# Side-chain substitutions in a nanobody designed against a DUF4242 protein

The target is a DUF4242 domain-containing protein from Pseudomonadota.

Target sequence: MNNYIVTHTFKSKEAKEAFAKAGEGISEEEQIQSMTGENAACQMSWETPGDSLTMFCYWKAKSPDDVNTMLADYNEFFEPHQFELTNEPIKFTA

Starting nanobody, numbered sequentially along the chain: QVQLVESGGGLVQVGGSLRLSCVVSGSNFDLRPVGWYRQAPGKRREMVADINSRGDANYAGSVKGRFTISRDNAKKTSYLQMNNVKPEDTGVYYCRLLTMLNYWGQGTQVTVSS

The predicted pose of the binder on its target:
């Protein structure tokens, strides 16, 4: 398993709004299960404030292709995802 | 686009059996947990069973020991085997693919008669 910081970019403001609407009513447990697989699992996610179209996620995955496979159901909403291979995160609090 | 089609519903006698099917297209089905839910008239939709990508199943207490969820990844299909059905099992049964998107099928009616 490798560590990736992944940038997800919505295709448009309309796509961002459509994604949010399509996800209404999804519980936190269901969100976690949908992003957890044998070959890729999302660890942390950050949305950006304001009119920004980006999200940042920390993934543990065997490869970028495994993340793309996990996210293929959402391709209509996003530009191609961008990957940065990283080391293990360092947590400076608690 | 993800599509889910439930089938196999109908009339069944109390104590009888029925097998529901859910065929999924337009998704990485093999990676996704599948859930079965039901809704009786005037009631909220409730979870009945779910099965993860490895085949691990969970059941609502009211159906445990009577219903069995399964999946066939080659056919992109989930099954709900309903045994020893009771009047309270009457309702519309829905399958759901657990994603970040709230996708539901159209449902299939199950009516348990005495």
């Amino acid at each position: 398993m490798n560590n990736y910081i992944v940038t997800h970019t919505f295709k448009s403001k309309e796509a961002k709004e459509a994604f949010a609407k399509a996800g209404e009513g999804i519980s936190e447990e269901e969100q976690i299960q949908s992003m957890t697989g044998e070959n890729a699992a999302c660890q942390m996610s950050w949305e950006t404030p304001g009119d920004s179209l980006t999200m940042f996620c920390y993934w543990k995955a065997k490869s970028p292709d495994d993340v793309n496979t996990m996210l293929a159901d959402y391709n209509e909403f996003f530009e191609p995802h961008q990957f940065e291979l990283t080391n293990e995160p360092i947590k400076f609090t608690a | 686009q993800v599509q889910l089609v439930e089938s196999g519903g109908g009339l069944v006698q109390v104590g009888g059996s029925l097998r529901l099917s859910c065929v999924v297209s337009g998704s990485n089905f093999d990676l996704r947990p599948v859930g079965w839910y039901r809704q009786a008239p005037g009631k909220r939709r409730e979870m009945v069973a779910d099965i993860n990508s490895r085949g691990d199943a969970n059941y609502a207490g009211s159906v445990k020991g009577r219903f069995t969820i399964s999946r066939d990844n080659a056919k992109k299909t989930s099954y709900l085997q309903m045994n020893n059905v009771k009047p309270e099992d009457t309702g519309v049964y829905y399958c759901r693919l657990l994603t970040m998107l709230n996708y539901w099928g159209q449902g299939t009616q199950v009516t348990v008669s005495s």

All structures and binding outcomes here are computed, and none has been tested by experiment.

## 1. R32→F/P33→R

R32→F/P33→R is predicted to make the nanobody bind better. In CDR1, R32 forms a salt bridge with target D73 and hydrogen-bonds to the backbone of target S34 and M70. F32 gives these up and rests against S34. Next door, proline only grazes target Q33, whereas arginine hydrogen-bonds to it. A buried charge is costly to strip of water, which may explain why the salt bridge is dispensable, but neither substitution is isolated. This mutant becomes the current lead.

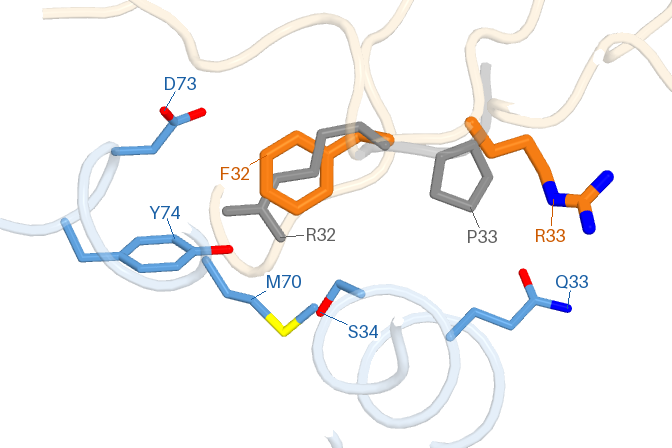
R32→F/P33→R near target Q33, S34, M70 and D73, with old side chains gray, new ones orange and target residues blue. These views use one predicted model apiece and draw its polar contacts as dashes; a bond that most other predictions lack is treated as absent in the text.

## 2. F32→Y/T99→N

For the F32→Y/T99→N mutant, predicted affinity declines. Y32 hydrogen-bonds to the backbone of target M70 and lies against target D73. In CDR3, however, N99 loses the packing that threonine makes with target Y74, and binder L101 loses contact with target F19. The new hydrogen bond may not repay this looser fit against the aromatic rings. The lead is unchanged.

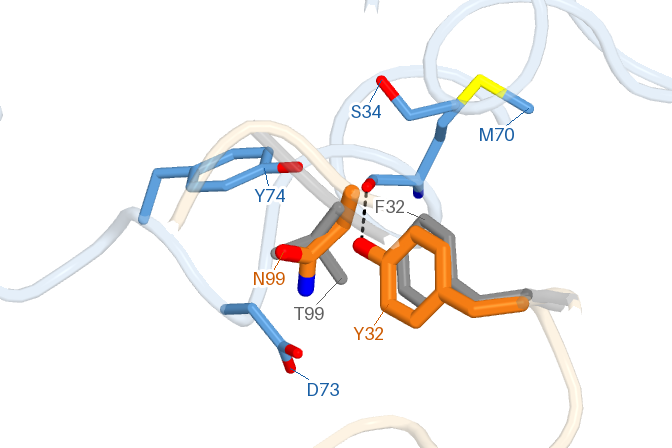
F32→Y/T99→N with target S34, M70, D73 and Y74.

## 3. F32→A/N102→H

F32→A/N102→H is expected to weaken the complex greatly, and no reliable binding mode emerges. Alanine removes the ring that meets target S34. Histidine replaces a CDR3 asparagine that pairs backbone to backbone with target A22, hydrogen-bonds to the backbone of target E24 and touches target I26. A cavity at one site or crowding at the other could be responsible. Both are discarded.

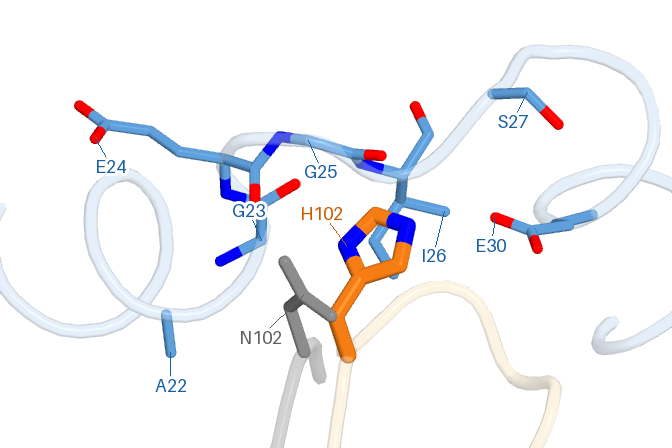
N102→H laid onto the earlier design's pose, beside target A22, E24 and I26.

## 4. F32→N/R96→I

F32→N/R96→I pushes predicted binding sharply downward, leaving the placement of the nanobody uncertain. Asparagine offers less surface than F32 presents to target S34, and isoleucine cannot reproduce the salt bridge between binder R96, at the base of CDR3, and target E30. The two losses cannot be weighed separately, and the lead stands.

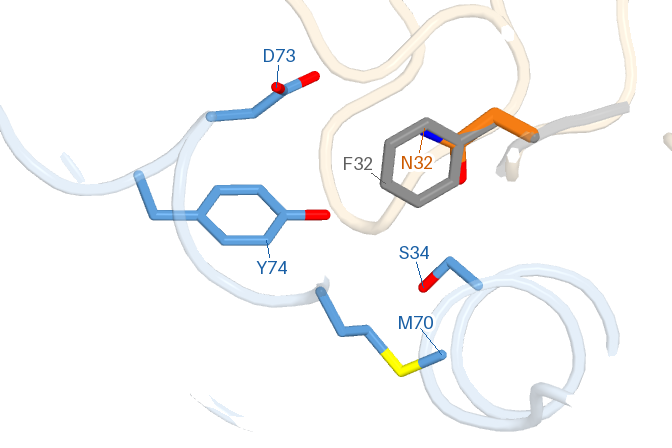
F32→N laid onto the earlier design's pose, near target S34, M70 and D73.

## 5. S27→A/L101→I

Once S27→A/L101→I is made, the modelled interaction is weaker. Alanine lacks the hydroxyl through which CDR1 residue S27 hydrogen-bonds to target D73. I101 keeps leucine's contacts with target F19, Y74 and F77 and adds A22, while binder N102 gains a hydrogen bond to the A22 backbone. The lost bond to D73 is therefore the likelier cost. The mutant is not kept.

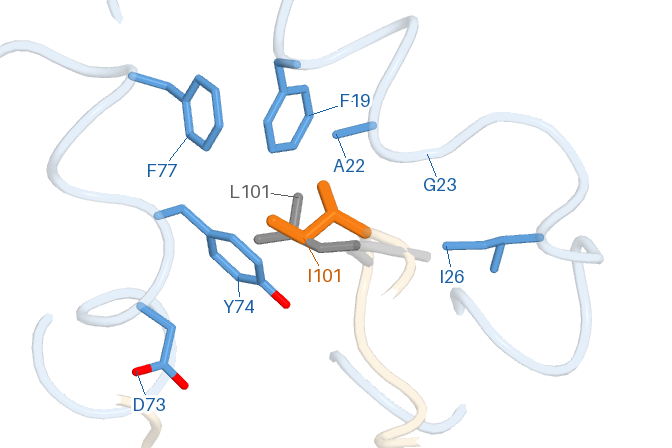
L101→I among target F19, A22, Y74 and F77.

## 6. L31→F/R33→K/Y103→R

L31→F/R33→K/Y103→R makes the nanobody a poorer predicted binder. In CDR1, F31 meets target T69 as leucine does, but K33 loses arginine's hydrogen bond to target Q33. In CDR3, R103 exchanges tyrosine's contact with target A22 for a salt bridge to target E76. Ion pairs exposed to water often contribute little, which may be why this one fails to compensate. None of these substitutions is retained.

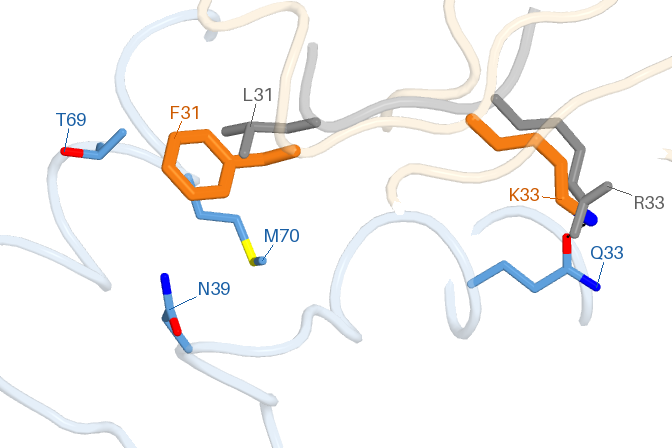
L31→F and R33→K near target Q33, T69 and M70.

## 7. L31→V/R96→Y

With L31→V/R96→Y, computed affinity falls steeply and no dependable complex is obtained. Valine shortens the side chain that reaches target T69, and tyrosine removes the charge that pairs with target E30. This repeats the pattern of R96→I and suggests that the arginine matters, although each replacement has a companion. The lead remains as it is.

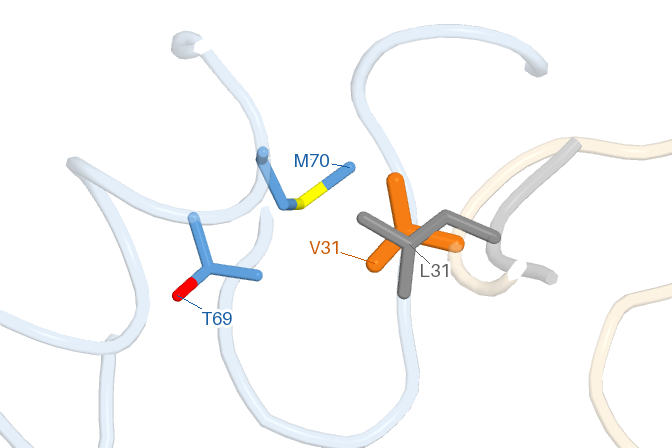
L31→V beside target T69 and M70.

## 8. T99→V/N102→W

T99→V/N102→W is expected to destabilize the complex severely, and the resulting arrangement is too uncertain to interpret. Valine keeps the shape of the threonine beside target Y74 but lacks its hydroxyl. Tryptophan puts a large ring where binder N102 fits against the target backbone at A22 and E24, so crowding is plausible. Neither is carried forward.

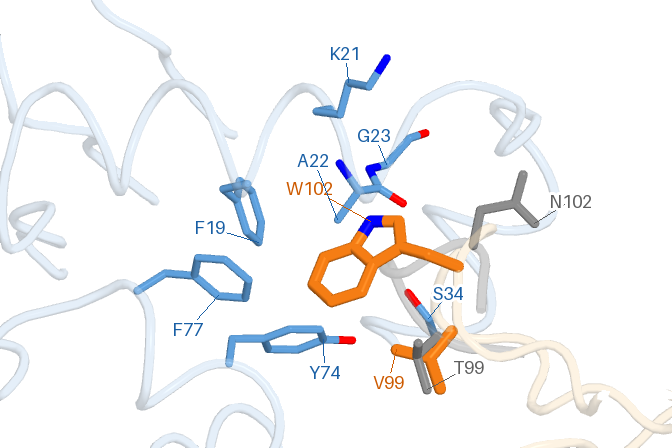
T99→V/N102→W laid onto the earlier design's pose, with target F19, A22, G23 and Y74.

## 9. L98→Y/N102→V

L98→Y/N102→V drives predicted binding far down, with no trustworthy docking geometry. Tyrosine enlarges a CDR3 residue that only brushes target E30 and S34. Valine is compact, but it branches close to the main chain and its side chain cannot hydrogen-bond to the backbone of target E24. Position 102 may thus need polarity as well as modest size, though Y98 could be the cause. The lead stays.

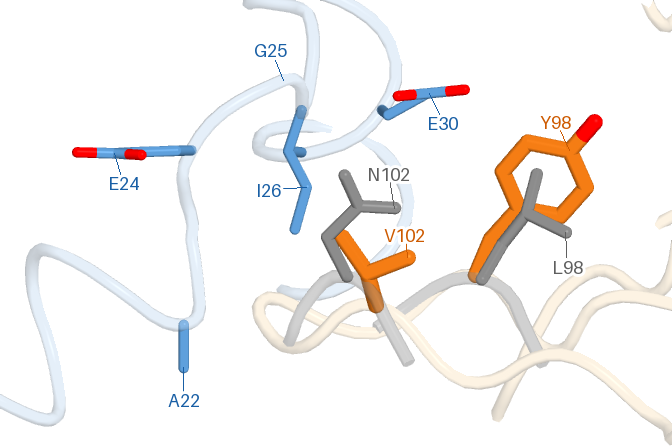
L98→Y/N102→V near target A22, E24, I26 and E30.

## 10. R33→P/T99→S

After R33→P/T99→S, the predicted interaction is badly undermined and no binding mode is well supported. Restoring proline removes the hydrogen bond to target Q33 and constrains the CDR1 backbone next to binder F32. Serine removes a methyl group from the residue lying against target Y74. One possibility is that F32 depends on having arginine beside it, but this pair cannot establish that. The mutant is set aside.

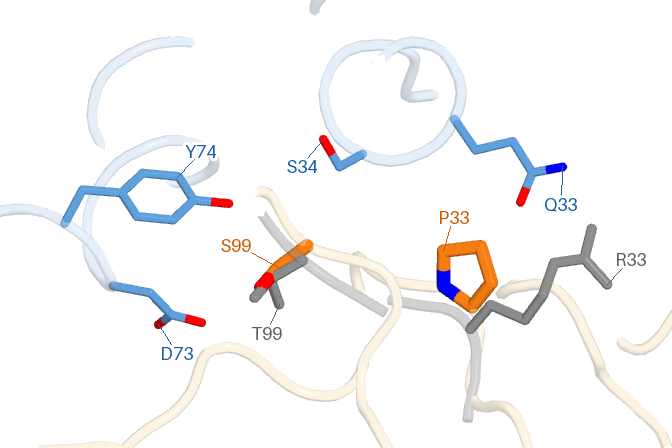
R33→P/T99→S with target Q33, S34, D73 and Y74.

## 11. L101→I/Y103→L

L101→I/Y103→L gives a nanobody predicted to bind better. I101 again adds target A22 to its contacts with F19, Y74 and F77, and binder N102 again gains a hydrogen bond to the A22 backbone. L103 gives up tyrosine's contact with A22 and only skims target D73. Binder N28 trades its backbone hydrogen bond to D73 for packing against target T69.

Isoleucine may fill the hydrophobic patch more snugly, which would fit S27→A being the liability in mutant 5, though L103 may also contribute. Both substitutions enter the current lead.

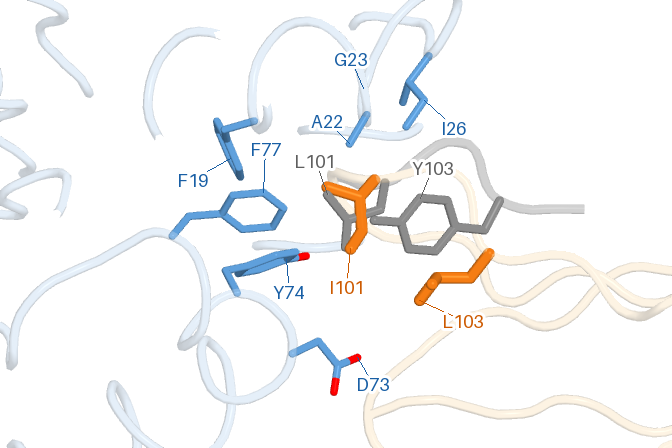
L101→I/Y103→L with target F19, A22, D73, Y74 and F77.

## 12. T99→S/M100→F

For T99→S/M100→F, predicted affinity drops greatly and the nanobody finds no convincing position. M100, in CDR3, lies against target Q31, M35 and Y74 and hydrogen-bonds to Y74 through its backbone. A rigid ring may fit this space less readily than flexible methionine. The neighboring serine also alters the surface facing Y74, so the cause is unresolved. The lead is retained.

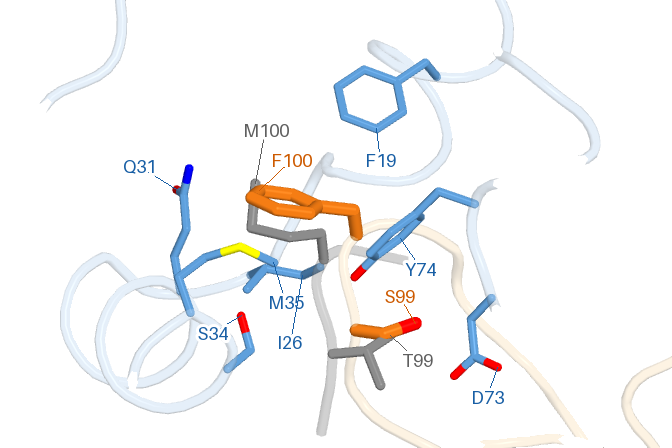
T99→S/M100→F near target Q31, S34, M35 and Y74.

## 13. D56→I/T99→S/M100→F

D56→I/T99→S/M100→F is likewise expected to give a far weaker complex than the lead, again without a credible geometry. D56, in CDR2, has no consistent contact with the target. Making it hydrophobic does not rescue the CDR3 pair, whose fit around target Y74 is presumably still the difficulty. This mutant is also dropped.

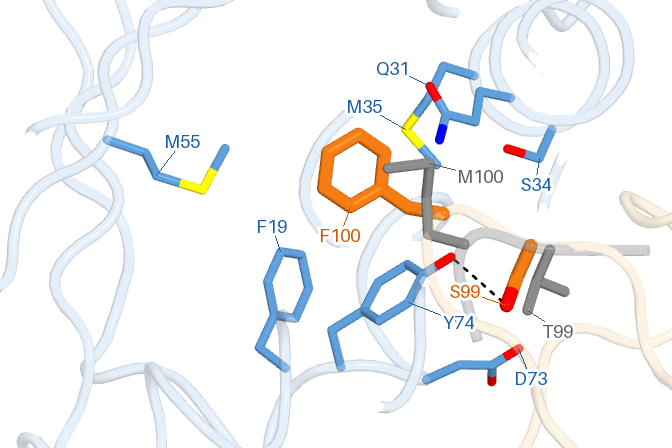
T99→S and M100→F with target F19, Q31, M35 and Y74.

## 14. M100→F/L103→Y

M100→F/L103→Y sends predicted binding steeply downward. F100 keeps methionine's partners, reaches target F19 and adds backbone hydrogen bonds to target Q31 and S34. Y103 hydrogen-bonds to the backbone of target D73. Elsewhere, binder N28 and L31 lose packing with target T69, and binder L98 with target E30.

The contacts do not readily explain so large a decline. Since tyrosine occupies position 103 in earlier leads, and every F100 mutant fares badly, the phenylalanine is the stronger suspect. The lead does not change.

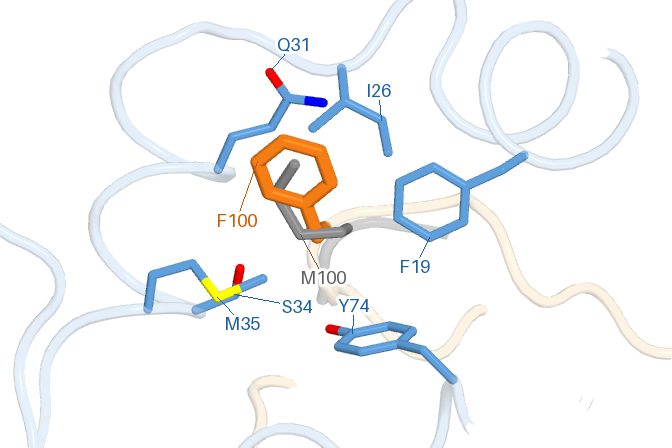
M100→F among target F19, Q31, S34, M35 and Y74.

## 15. T99→S/N102→S/L103→Y

Once T99→S/N102→S/L103→Y is made, the modelled interaction is strengthened. S99 stays against target Y74 and also hydrogen-bonds to it. S102 gives up asparagine's side-chain bonds and its contact with target I26, but preserves the backbone pairing with target A22. Y103 hydrogen-bonds to the backbone of target D73, while binder N28 gains hydrogen bonds to D73 and binder F32 settles against it. Binder N28 and L31 lose packing with target T69, and binder R33 loses its bond to target Q33.

Small polar residues may let CDR3 seat more favorably, though no substitution can be credited alone. Serine is evidently acceptable at position 99 in this setting, so its earlier showings probably reflect its companions. This mutant becomes the current lead.

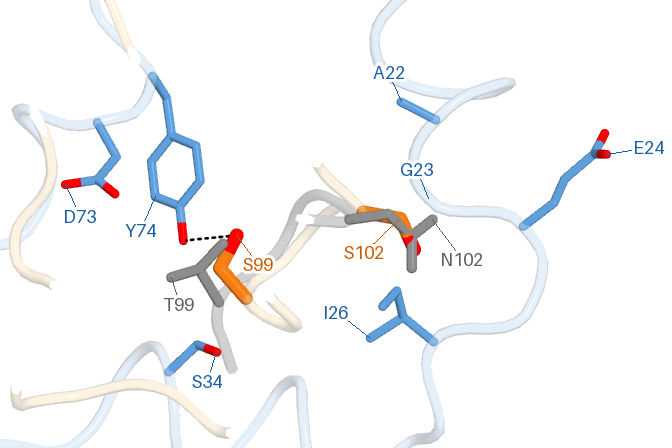
T99→S and N102→S near target A22, E24, I26 and Y74.

## 16. R96→Y/L98→M

R96→Y/L98→M makes predicted binding much worse and leaves the complex poorly defined. In this lead, R96 no longer forms a salt bridge and merely skirts the target's E24–I26 loop, while L98 lies against target I26 and E30. Methionine may disturb that fit, or the arginine may support CDR3 or complement the nearby acidic surface from a distance. Neither substitution is kept.

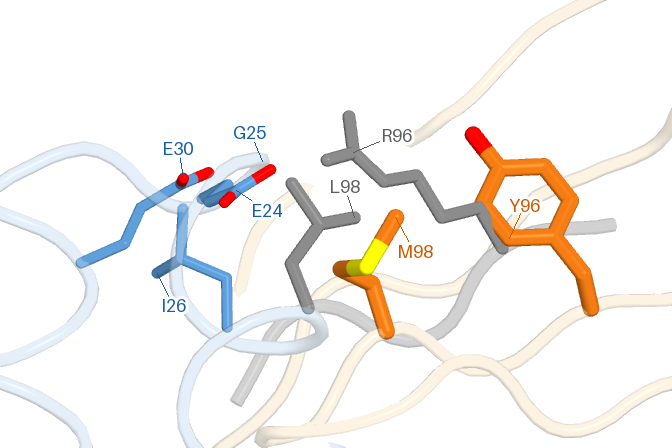
R96→Y/L98→M beside target E24, G25, I26 and E30.

## 17. N28→L/L31→P/I101→R

N28→L/L31→P/I101→R is expected to weaken the complex drastically, with no reliable placement. Leucine cannot make the side-chain hydrogen bonds from N28 to target D73 and the T69 backbone. Proline constrains CDR1 at a position that scarcely meets the target. Arginine brings a charge to the hydrophobic patch of target F19, A22, G23, Y74 and F77. Any of these could be damaging, and the lead stands.

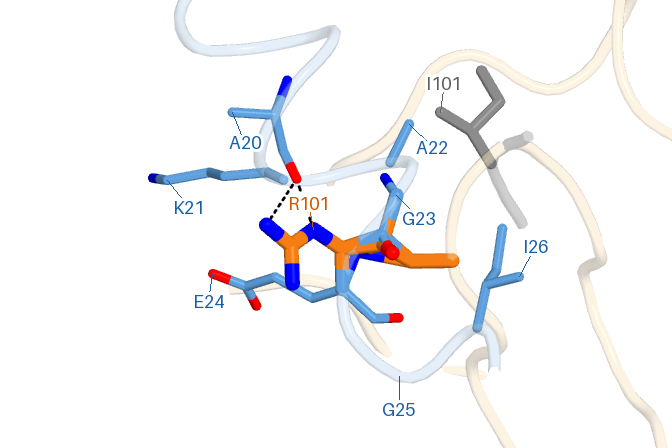
I101→R near target A22, G23 and I26.

## What the target favors

The best design is mutant 15, which carries R32→F/P33→R/T99→S/L101→I/N102→S relative to the start. It is predicted to bind far better than the starting nanobody, with a confidently modelled interface.

Final sequence: QVQLVESGGGLVQVGGSLRLSCVVSGSNFDLFRVGWYRQAPGKRREMVADINSRGDANYAGSVKGRFTISRDNAKKTSYLQMNNVKPEDTGVYYCRLLSMISYWGQGTQVTVSS

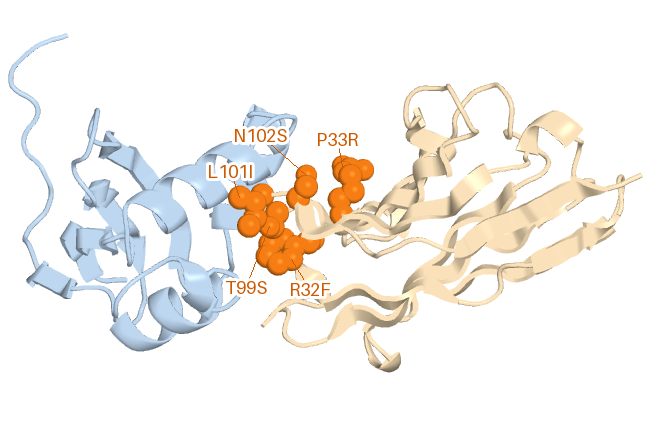
The whole final complex, with the target pale blue, the binder pale orange and side chains that differ from the start as orange spheres.

The predictions favor a CDR3 that gathers around target Y74 and the neighboring helices. Binder position 100 suits flexible methionine, against target Q31, S34, M35 and Y74. Position 101 suits a branched aliphatic residue such as isoleucine, against target F19, A22, G23, Y74 and F77. On either side, small polar residues are favored: S99 hydrogen-bonds to Y74, and S102 pairs with the A22 backbone. L98 covers target I26 and E30.

Around target D73, the predictions favor neutral hydrogen-bonding groups, supplied by binder S27, N28 and Y103. Phenylalanine at binder position 32 lies against target S34 and D73, and arginine at 33 ends up in a salt bridge with target E30. R96 is best retained, since every mutant replacing it is predicted to bind far worse.

The predictions argue against phenylalanine at 100, bulky or nonpolar residues at 102, a charge at 101, small residues at 32, and removing the polar groups at 27 and 28. Because every mutant combines substitutions, these preferences are inferences, and an added contact or salt bridge does not by itself mean stronger predicted binding.